Side-chain substitutions in a minibinder against a Bacillus helix-turn-helix protein

The target was a helix-turn-helix domain-containing protein from Bacillus.

Target sequence: MSNAEGLRVLVDIDDLPTHQQIRVKRVAEGLTQTHLVELLGLPNVPFLSYIETGAKPIPKWLETGMKRYLYEEVYKDGQLQKNVD

Starting minibinder sequence: SPPMKTYRVIFRIPPDASPAVRERVKKFEGWYDEIDARSEAEAAAMAREDNRPFEEHLALMDAEVIEIPQ

Folding the sequences together gives this model.
Amino acid sequence: MSNAEGLRVLVDIDDLPTHQQIRVKRVAEGLTQTHLVELLGLPNVPFLSYIETGAKPIPKWLETGMKRYLYEEVYKDGQLQKNVD
Amino acid sequence: SPPMKTYRVIFRIPPDASPAVRERVKKFEGWYDEIDARSEAEAAAMAREDNRPFEEHLALMDAEVIEIPQ
């Protein structure tokens, strides 16, 4: 989780359902739905919106890209940072 | 049995869809799955099953099937 300084509410996103982890990370790291659609190669915003609400299951073909987004990439104000192991 | 191949199954608005049908399903245009299957028909059926919560809408749409080279 990126540490933006100032007033913060710390959330352990690992305790959330995966669909909520996707949305919480996106908002916290300053990405729009349109930008995440582009990053993950999704067909459109409604596709992502349904995934974020849990109404659409994450398809198998998306699992690798989604895991990379969730667990290996960090964004600050929408910009990919250098990952730390 | 036939070998497994990877297919992309893409949902498309039918060319002859009425304006009402087009409006109802427009947000699903271009939705796709990548499916390992033994035929195009099997891939299309699997893609529809994987999207069962949206069956009401996707039943109004064509499923375009493209084989993805390995």

All structures were predicted, and every verdict on binding was computed from their interfaces rather than measured.

The first mutant changed binder Lys27 to Asp in helix 1 and Pro53 to Glu in a loop, and the modelled interface improved. Asp27 kept the lysine's backbone hydrogen bond to target Asn44 and its packing against target Pro46, but gave up the packing and hydrogen bond with target Tyr50. Position 53 stayed peripheral, grazing target Pro57 instead of Ala55. These contacts did not explain the gain, and neither substitution could be credited alone. Both entered the working design.

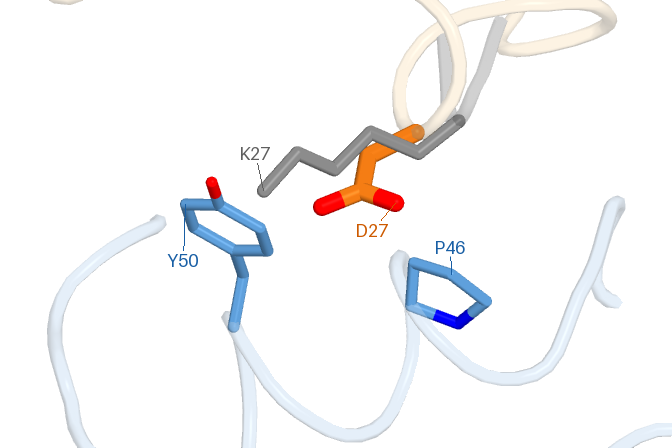
Binder Lys27 to Asp beside target Pro46 and Tyr50, with the old side chain in gray, the new one in orange and target residues in blue. Each close-up shows one of several predicted models, with close polar atoms joined by dashes; some don't hold up in repeat predictions, and the text doesn't count them.

Changing binder Asp27 to Val made the modelled interaction weaker. Valine still lay against target Pro46, but the backbone hydrogen bond to target Asn44 was gone. Because valine branches close to the main chain and is a modest helix former, it may have shifted the backbone that made this bond. Asp27 was retained.

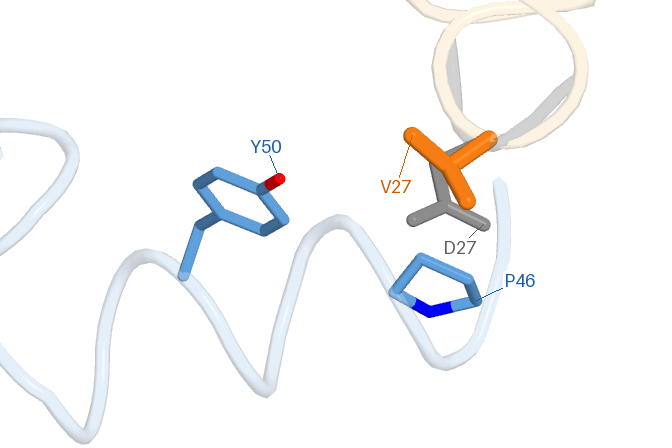
Binder Asp27 to Val, with target Pro46 and Tyr50.

Binder Asp27 to Ser together with Glu53 to Phe was predicted to be severely damaging. Asp27 had engaged target Asn44 and Pro46, while Glu53 had only brushed target Pro57. The mutant could not be placed reliably on the target, so there were no new contacts to interpret. Both substitutions removed a negative charge, but their effects could not be separated, and neither was kept.

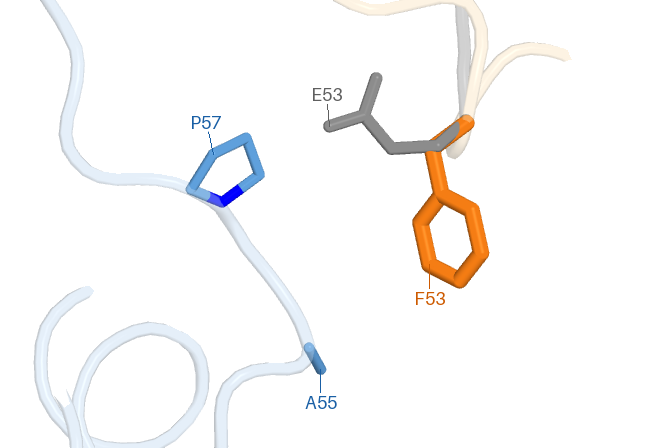
Binder Glu53 to Phe, laid onto the working design's pose, with target Ala55 and Pro57.

The substitution of Tyr32 to Leu, in strand 2, left the binder much less likely to bind, by the model. Leucine preserved the packing against target Pro43 and Trp61, but lost the tyrosine's hydrogen bond to the backbone of target Gly41 and its own backbone bond to Trp61. Neighbouring binder Trp31 also lost its hydrogen bond to target Asn44. A branched aliphatic group may have seated the strand less well than a flat ring. The working design was unchanged.

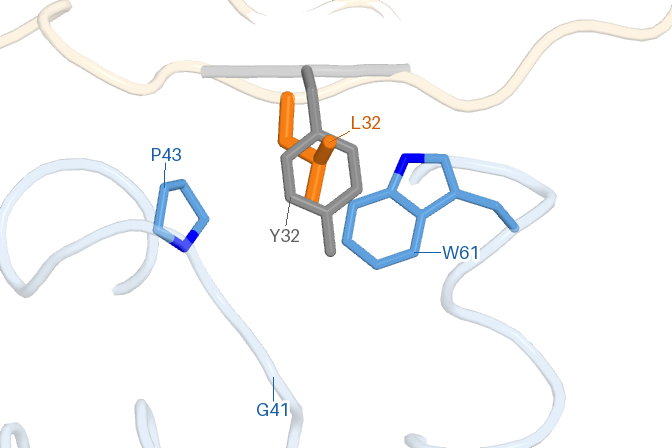
Binder Tyr32 to Leu, with target Gly41, Pro43 and Trp61.

When binder Glu29 to Ala, in a loop, was combined with Trp31 to Met, in strand 2, the modelled interface deteriorated sharply. Glu29 had bonded through its backbone to target Asn44. Trp31 had hydrogen-bonded to the same residue and rested against target Phe47, Tyr50 and Lys56. No dependable complex emerged, and the pair was discarded. Methionine lacks the broad face and donor nitrogen of an indole, which offered a plausible cause, although Ala29 may have contributed.

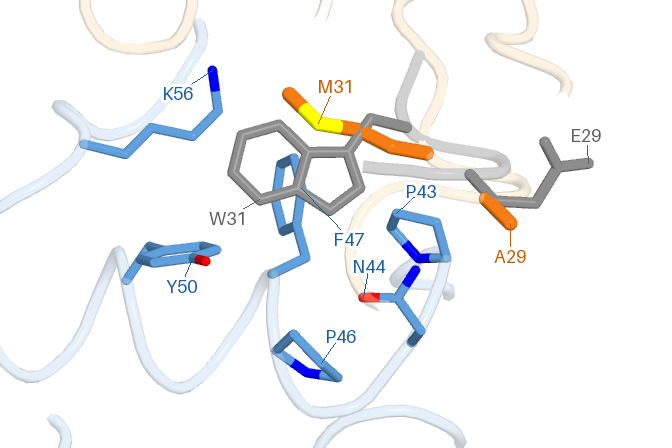
Binder Trp31 to Met and Glu29 to Ala, with target Pro43, Asn44, Pro46, Phe47, Tyr50 and Lys56.

A mutant carrying binder Asp27 to Ser and the loop substitution Phe54 to Tyr had a far weaker modelled interaction. In the working design, Asp27 met target Asn44 and Pro46, and Phe54 lay against target Tyr50 and Lys56. The mutant's position was too uncertain to show whether the serine or the added ring hydroxyl was responsible. Serine had appeared in an earlier unfavorable pair, but was not isolated in either. Neither change was adopted.

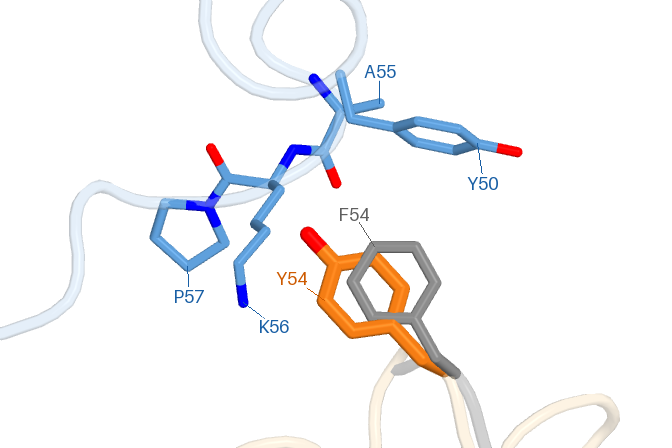
Binder Phe54 to Tyr, laid onto the working design's pose, with target Tyr50, Ala55, Lys56 and Pro57.

Binder Asp33 to Ala in strand 2, with Ala47 to Val in helix 2, was predicted to be highly damaging. Asp33 had hydrogen-bonded to target Trp61, whereas Ala47 had no consistent contact with the target. The prediction settled on no trustworthy arrangement. Loss of the carboxylate could have removed a polar anchor, or the bulkier valine could have disturbed the binder's own packing. Both original residues stayed.

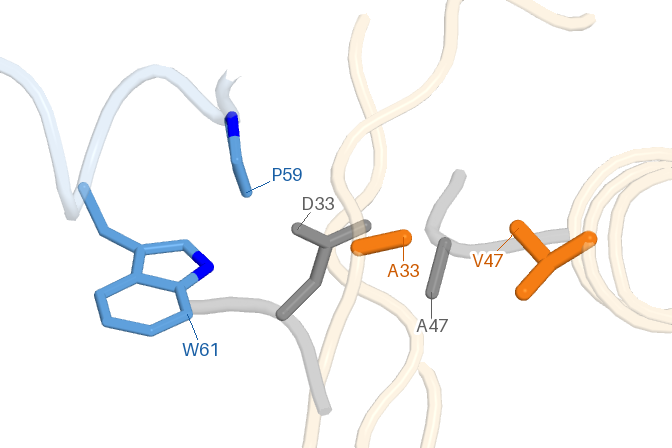
Binder Asp33 to Ala and Ala47 to Val, with target Pro59 and Trp61.

With Asn51 to Gly in helix 2 and Phe54 to Leu, the binder became far less likely to bind, by the model. Both original residues had engaged target Lys56, the asparagine by a hydrogen bond and the phenylalanine by packing that extended to target Tyr50. The mutant had no well-defined placement and was dropped. Glycine would remove the bonding amide and might loosen the helix, but its effect was not separated from that of leucine.

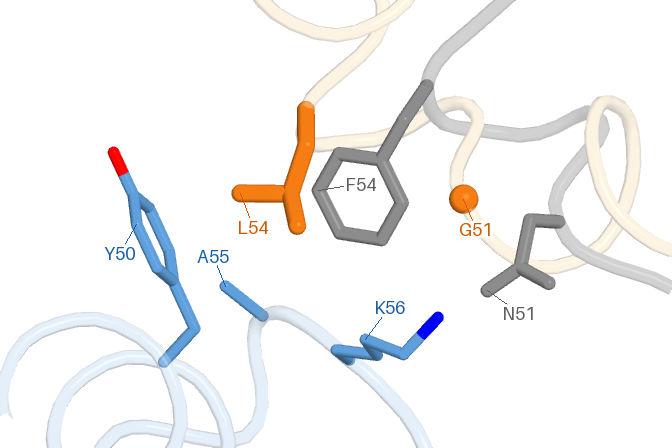
Binder Phe54 to Leu and Asn51 to Gly, with target Tyr50, Ala55 and Lys56.

On its own, binder Phe54 to Val was predicted to be tolerated, with little net change. The smaller side chain still reached target Tyr50 but no longer Lys56, which instead gained packing and a salt bridge with binder Glu53. Elsewhere, binder Trp31 lost its hydrogen bond to target Asn44, and binder Tyr32 its backbone bond to target Trp61. Gains and losses may have roughly cancelled. The working design kept Phe54.

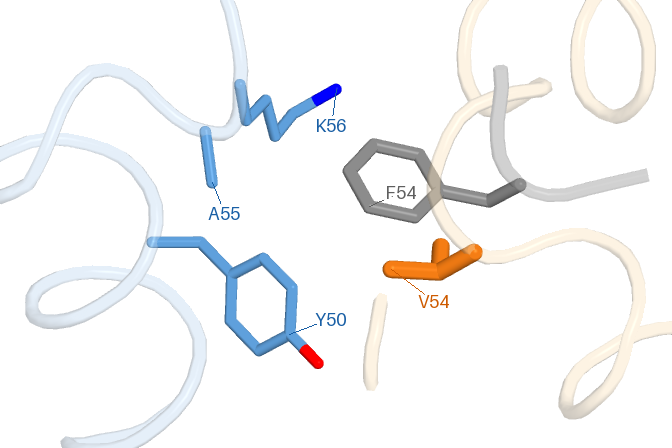
Binder Phe54 to Val, with target Tyr50, Ala55 and Lys56.

Changing binder Asp33 to Leu made the modelled interaction much weaker. Leucine's side chain could not replace the aspartate's hydrogen bond to target Trp61, and the complex was no longer predicted with confidence. This single substitution, consistent with the earlier pair containing Ala33, suggested that the position needed a hydrogen-bonding group rather than hydrophobic bulk. Asp33 remained.

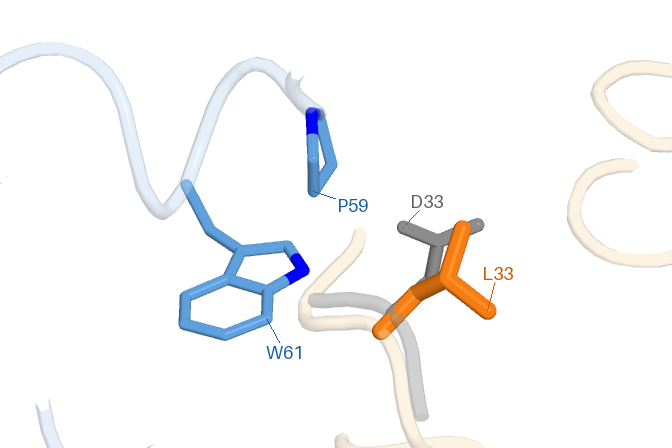
Binder Asp33 to Leu, laid onto the working design's pose, with target Pro59 and Trp61.

After binder Asp27 to Leu, the modelled interface deteriorated greatly. Like valine, leucine kept the contact with target Pro46 but lost the backbone bond to target Asn44, and the backbone bond from binder Tyr32 to target Trp61 disappeared too. Since leucine suits helices, helix propensity could not account for both results. More probably, nonpolar side chains positioned this segment less well than aspartate, which was again retained.

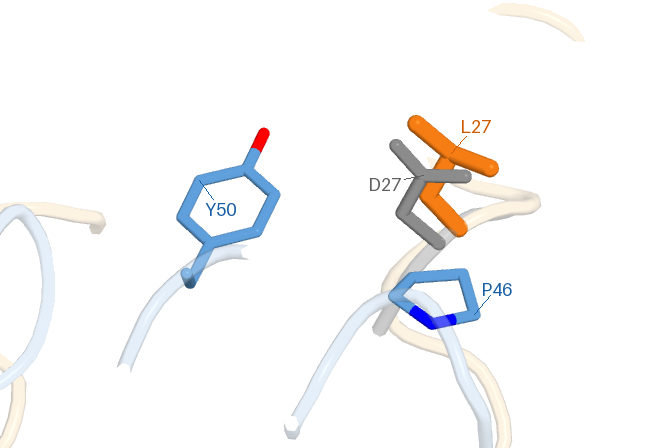
Binder Asp27 to Leu, with target Pro46 and Tyr50.

Binder Tyr32 to Phe was predicted to be advantageous. The ring still packed against target Pro43 and Trp61, although the hydrogen bond to target Gly41 went with the hydroxyl, and the backbone bond to Trp61 was not seen in this model. Leucine had lost those bonds as well and fared far worse, so the aromatic ring appeared to be what mattered. The contacts did not explain the gain over tyrosine, though the hydroxyl may have cost more to desolvate than its bond returned. Phe32 joined the working design.

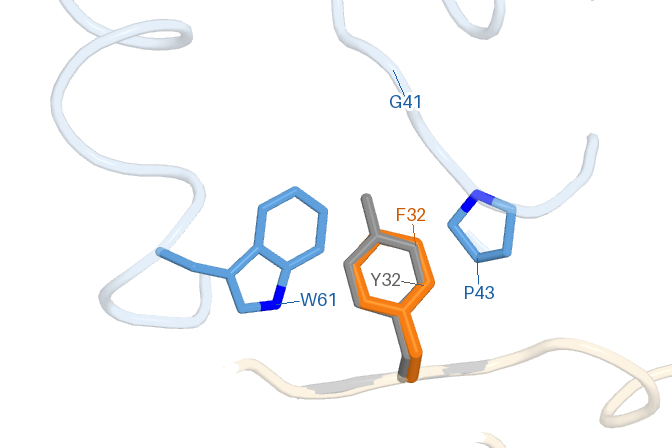
Binder Tyr32 to Phe, with target Gly41, Pro43 and Trp61.

Pairing binder Phe28 to Arg, in helix 1, with Phe54 to Leu gave a much weaker modelled interaction. Phe28 had hardly reached target Tyr50, whereas arginine packed against it and formed a hydrogen bond. Leu54 kept the contact with Tyr50 but lost that with target Lys56. Added contacts therefore did not guarantee a better design. Phe28 may have supported the binder's own fold, but neither substitution was isolated, and both were rejected.

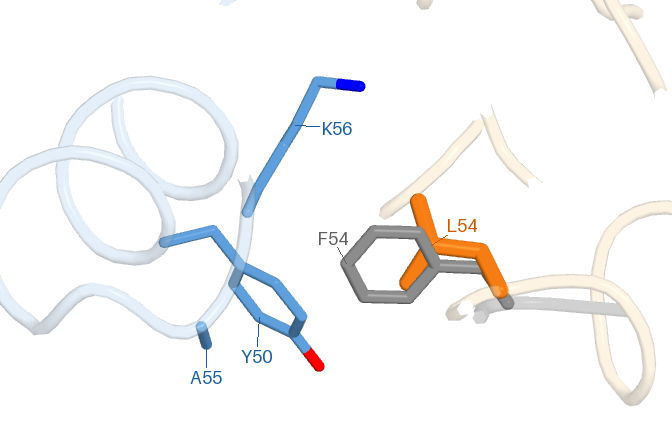
Binder Phe54 to Leu, with target Tyr50, Ala55 and Lys56.

The combination of binder Trp31 to Asn and Phe54 to Lys was predicted to be very damaging. Trp31 had spanned target Pro43, Phe47, Tyr50 and Lys56 while bonding to Asn44, and Phe54 had shared the Tyr50 and Lys56 surface. No convincing binding geometry remained, and the mutant was set aside. The loss of both rings probably removed much of the nonpolar packing, and a positive charge near target Lys56 may have added repulsion.

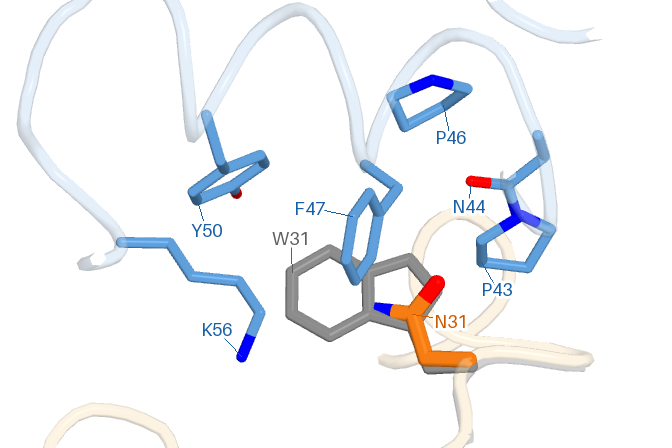
Binder Trp31 to Asn, laid onto the working design's pose, with target Pro43, Asn44, Pro46, Phe47, Tyr50 and Lys56.

A binder with Trp31 to Ile and Phe54 to Ile was also far less likely to bind, by the model. Its placement was unreliable, so hydrophobic character alone seemed unable to replace the rings around target Tyr50 and Lys56. The earlier tolerance of Val54 pointed towards the tryptophan as the greater loss, without proving it. Both aromatic residues were kept.

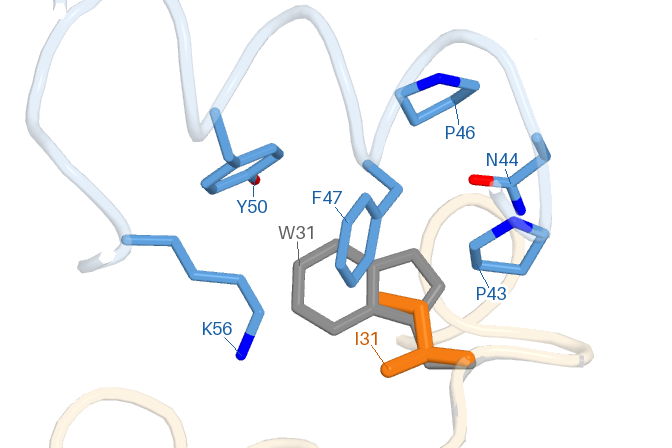
Binder Trp31 to Ile, laid onto the working design's pose, with target Pro43, Asn44, Pro46, Phe47, Tyr50 and Lys56.

Changing binder Phe32 to Thr caused the modelled interface to deteriorate severely. Phenylalanine had contacted target Pro43 and Trp61, whereas the threonine mutant yielded no credible complex. A short polar side chain presumably could not cover those two rings. Together with the leucine result, this supported an aromatic preference at position 32, and Phe32 stayed.

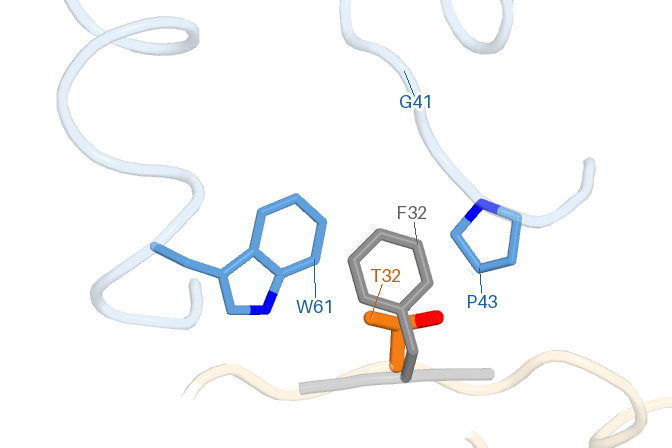
Binder Phe32 to Thr, with target Gly41, Pro43 and Trp61.

With binder Glu34 to Ile in strand 2 and His57 to Asp in helix 3, the modelled interaction got stronger. Ile34 lay against target Trp61 as the glutamate had, perhaps offering the indole a better nonpolar partner. Position 57 made no persistent target contact before or after. Elsewhere, binder Asp27 gained packing against target Tyr50, and binder Glu53 against target Pro57. The gain could not be assigned to either substitution, and both were carried forward.

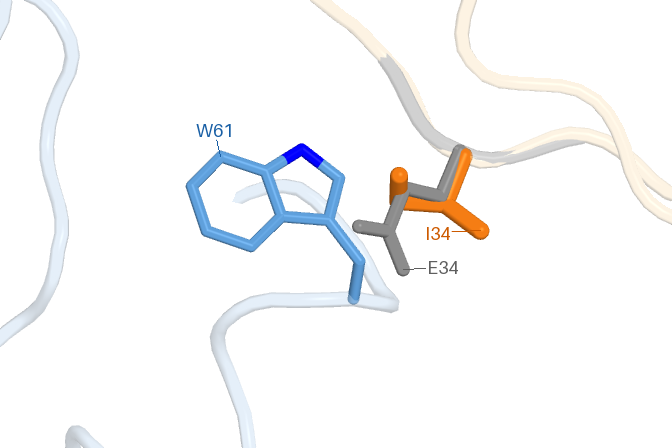
Binder Glu34 to Ile, with target Trp61.

This working design was the best overall, and was far more likely to bind, by the model, than the starting minibinder. It carried Lys27 to Asp, Tyr32 to Phe, Glu34 to Ile, Pro53 to Glu and His57 to Asp, and its interface was predicted with confidence.

Final minibinder sequence: SPPMKTYRVIFRIPPDASPAVRERVKDFEGWFDIIDARSEAEAAAMAREDNREFEEDLALMDAEVIEIPQ

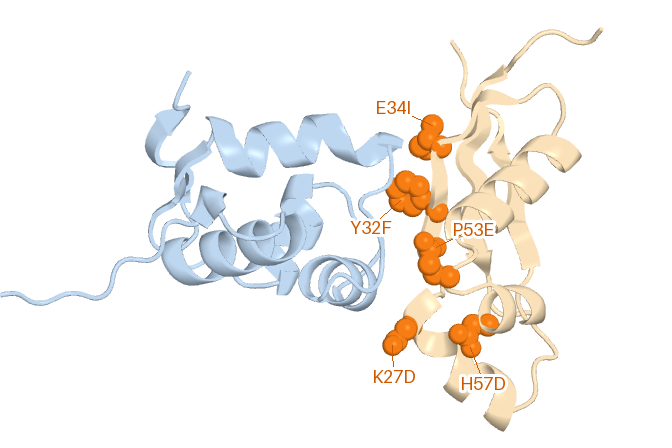
The final complex, with the target in pale blue, the binder in pale orange and side chains that differ from the start as orange spheres.

The predictions favored an interface centred on binder strand 2. Tryptophan at position 31 covered target Pro43, Phe47, Tyr50 and Lys56 and hydrogen-bonded to Asn44, although it was replaced only in double mutants. Position 32 called for an aromatic ring against target Pro43 and Trp61, preferably phenylalanine, whose backbone bond to Trp61 was present in the final model. Aspartate at position 33 supplied a further hydrogen bond to that tryptophan, and isoleucine at position 34, favored jointly with binder Asp57, packed against it.

Around this strand, the predictions favored aspartate at binder position 27, which lay against target Pro46 and Tyr50 and, like binder Glu29, bonded through its backbone to target Asn44. Binder Asn51 offered target Lys56 a polar partner, while binder Glu53 met target Pro57. Position 54 presented a hydrophobic group to target Tyr50, with valine serving about as well as phenylalanine. The clearest choices to avoid were valine or leucine at position 27, leucine or threonine at position 32, and leucine at position 33. Paired substitutions also argued, less directly, against giving up binder Phe28, Trp31 or Asn51.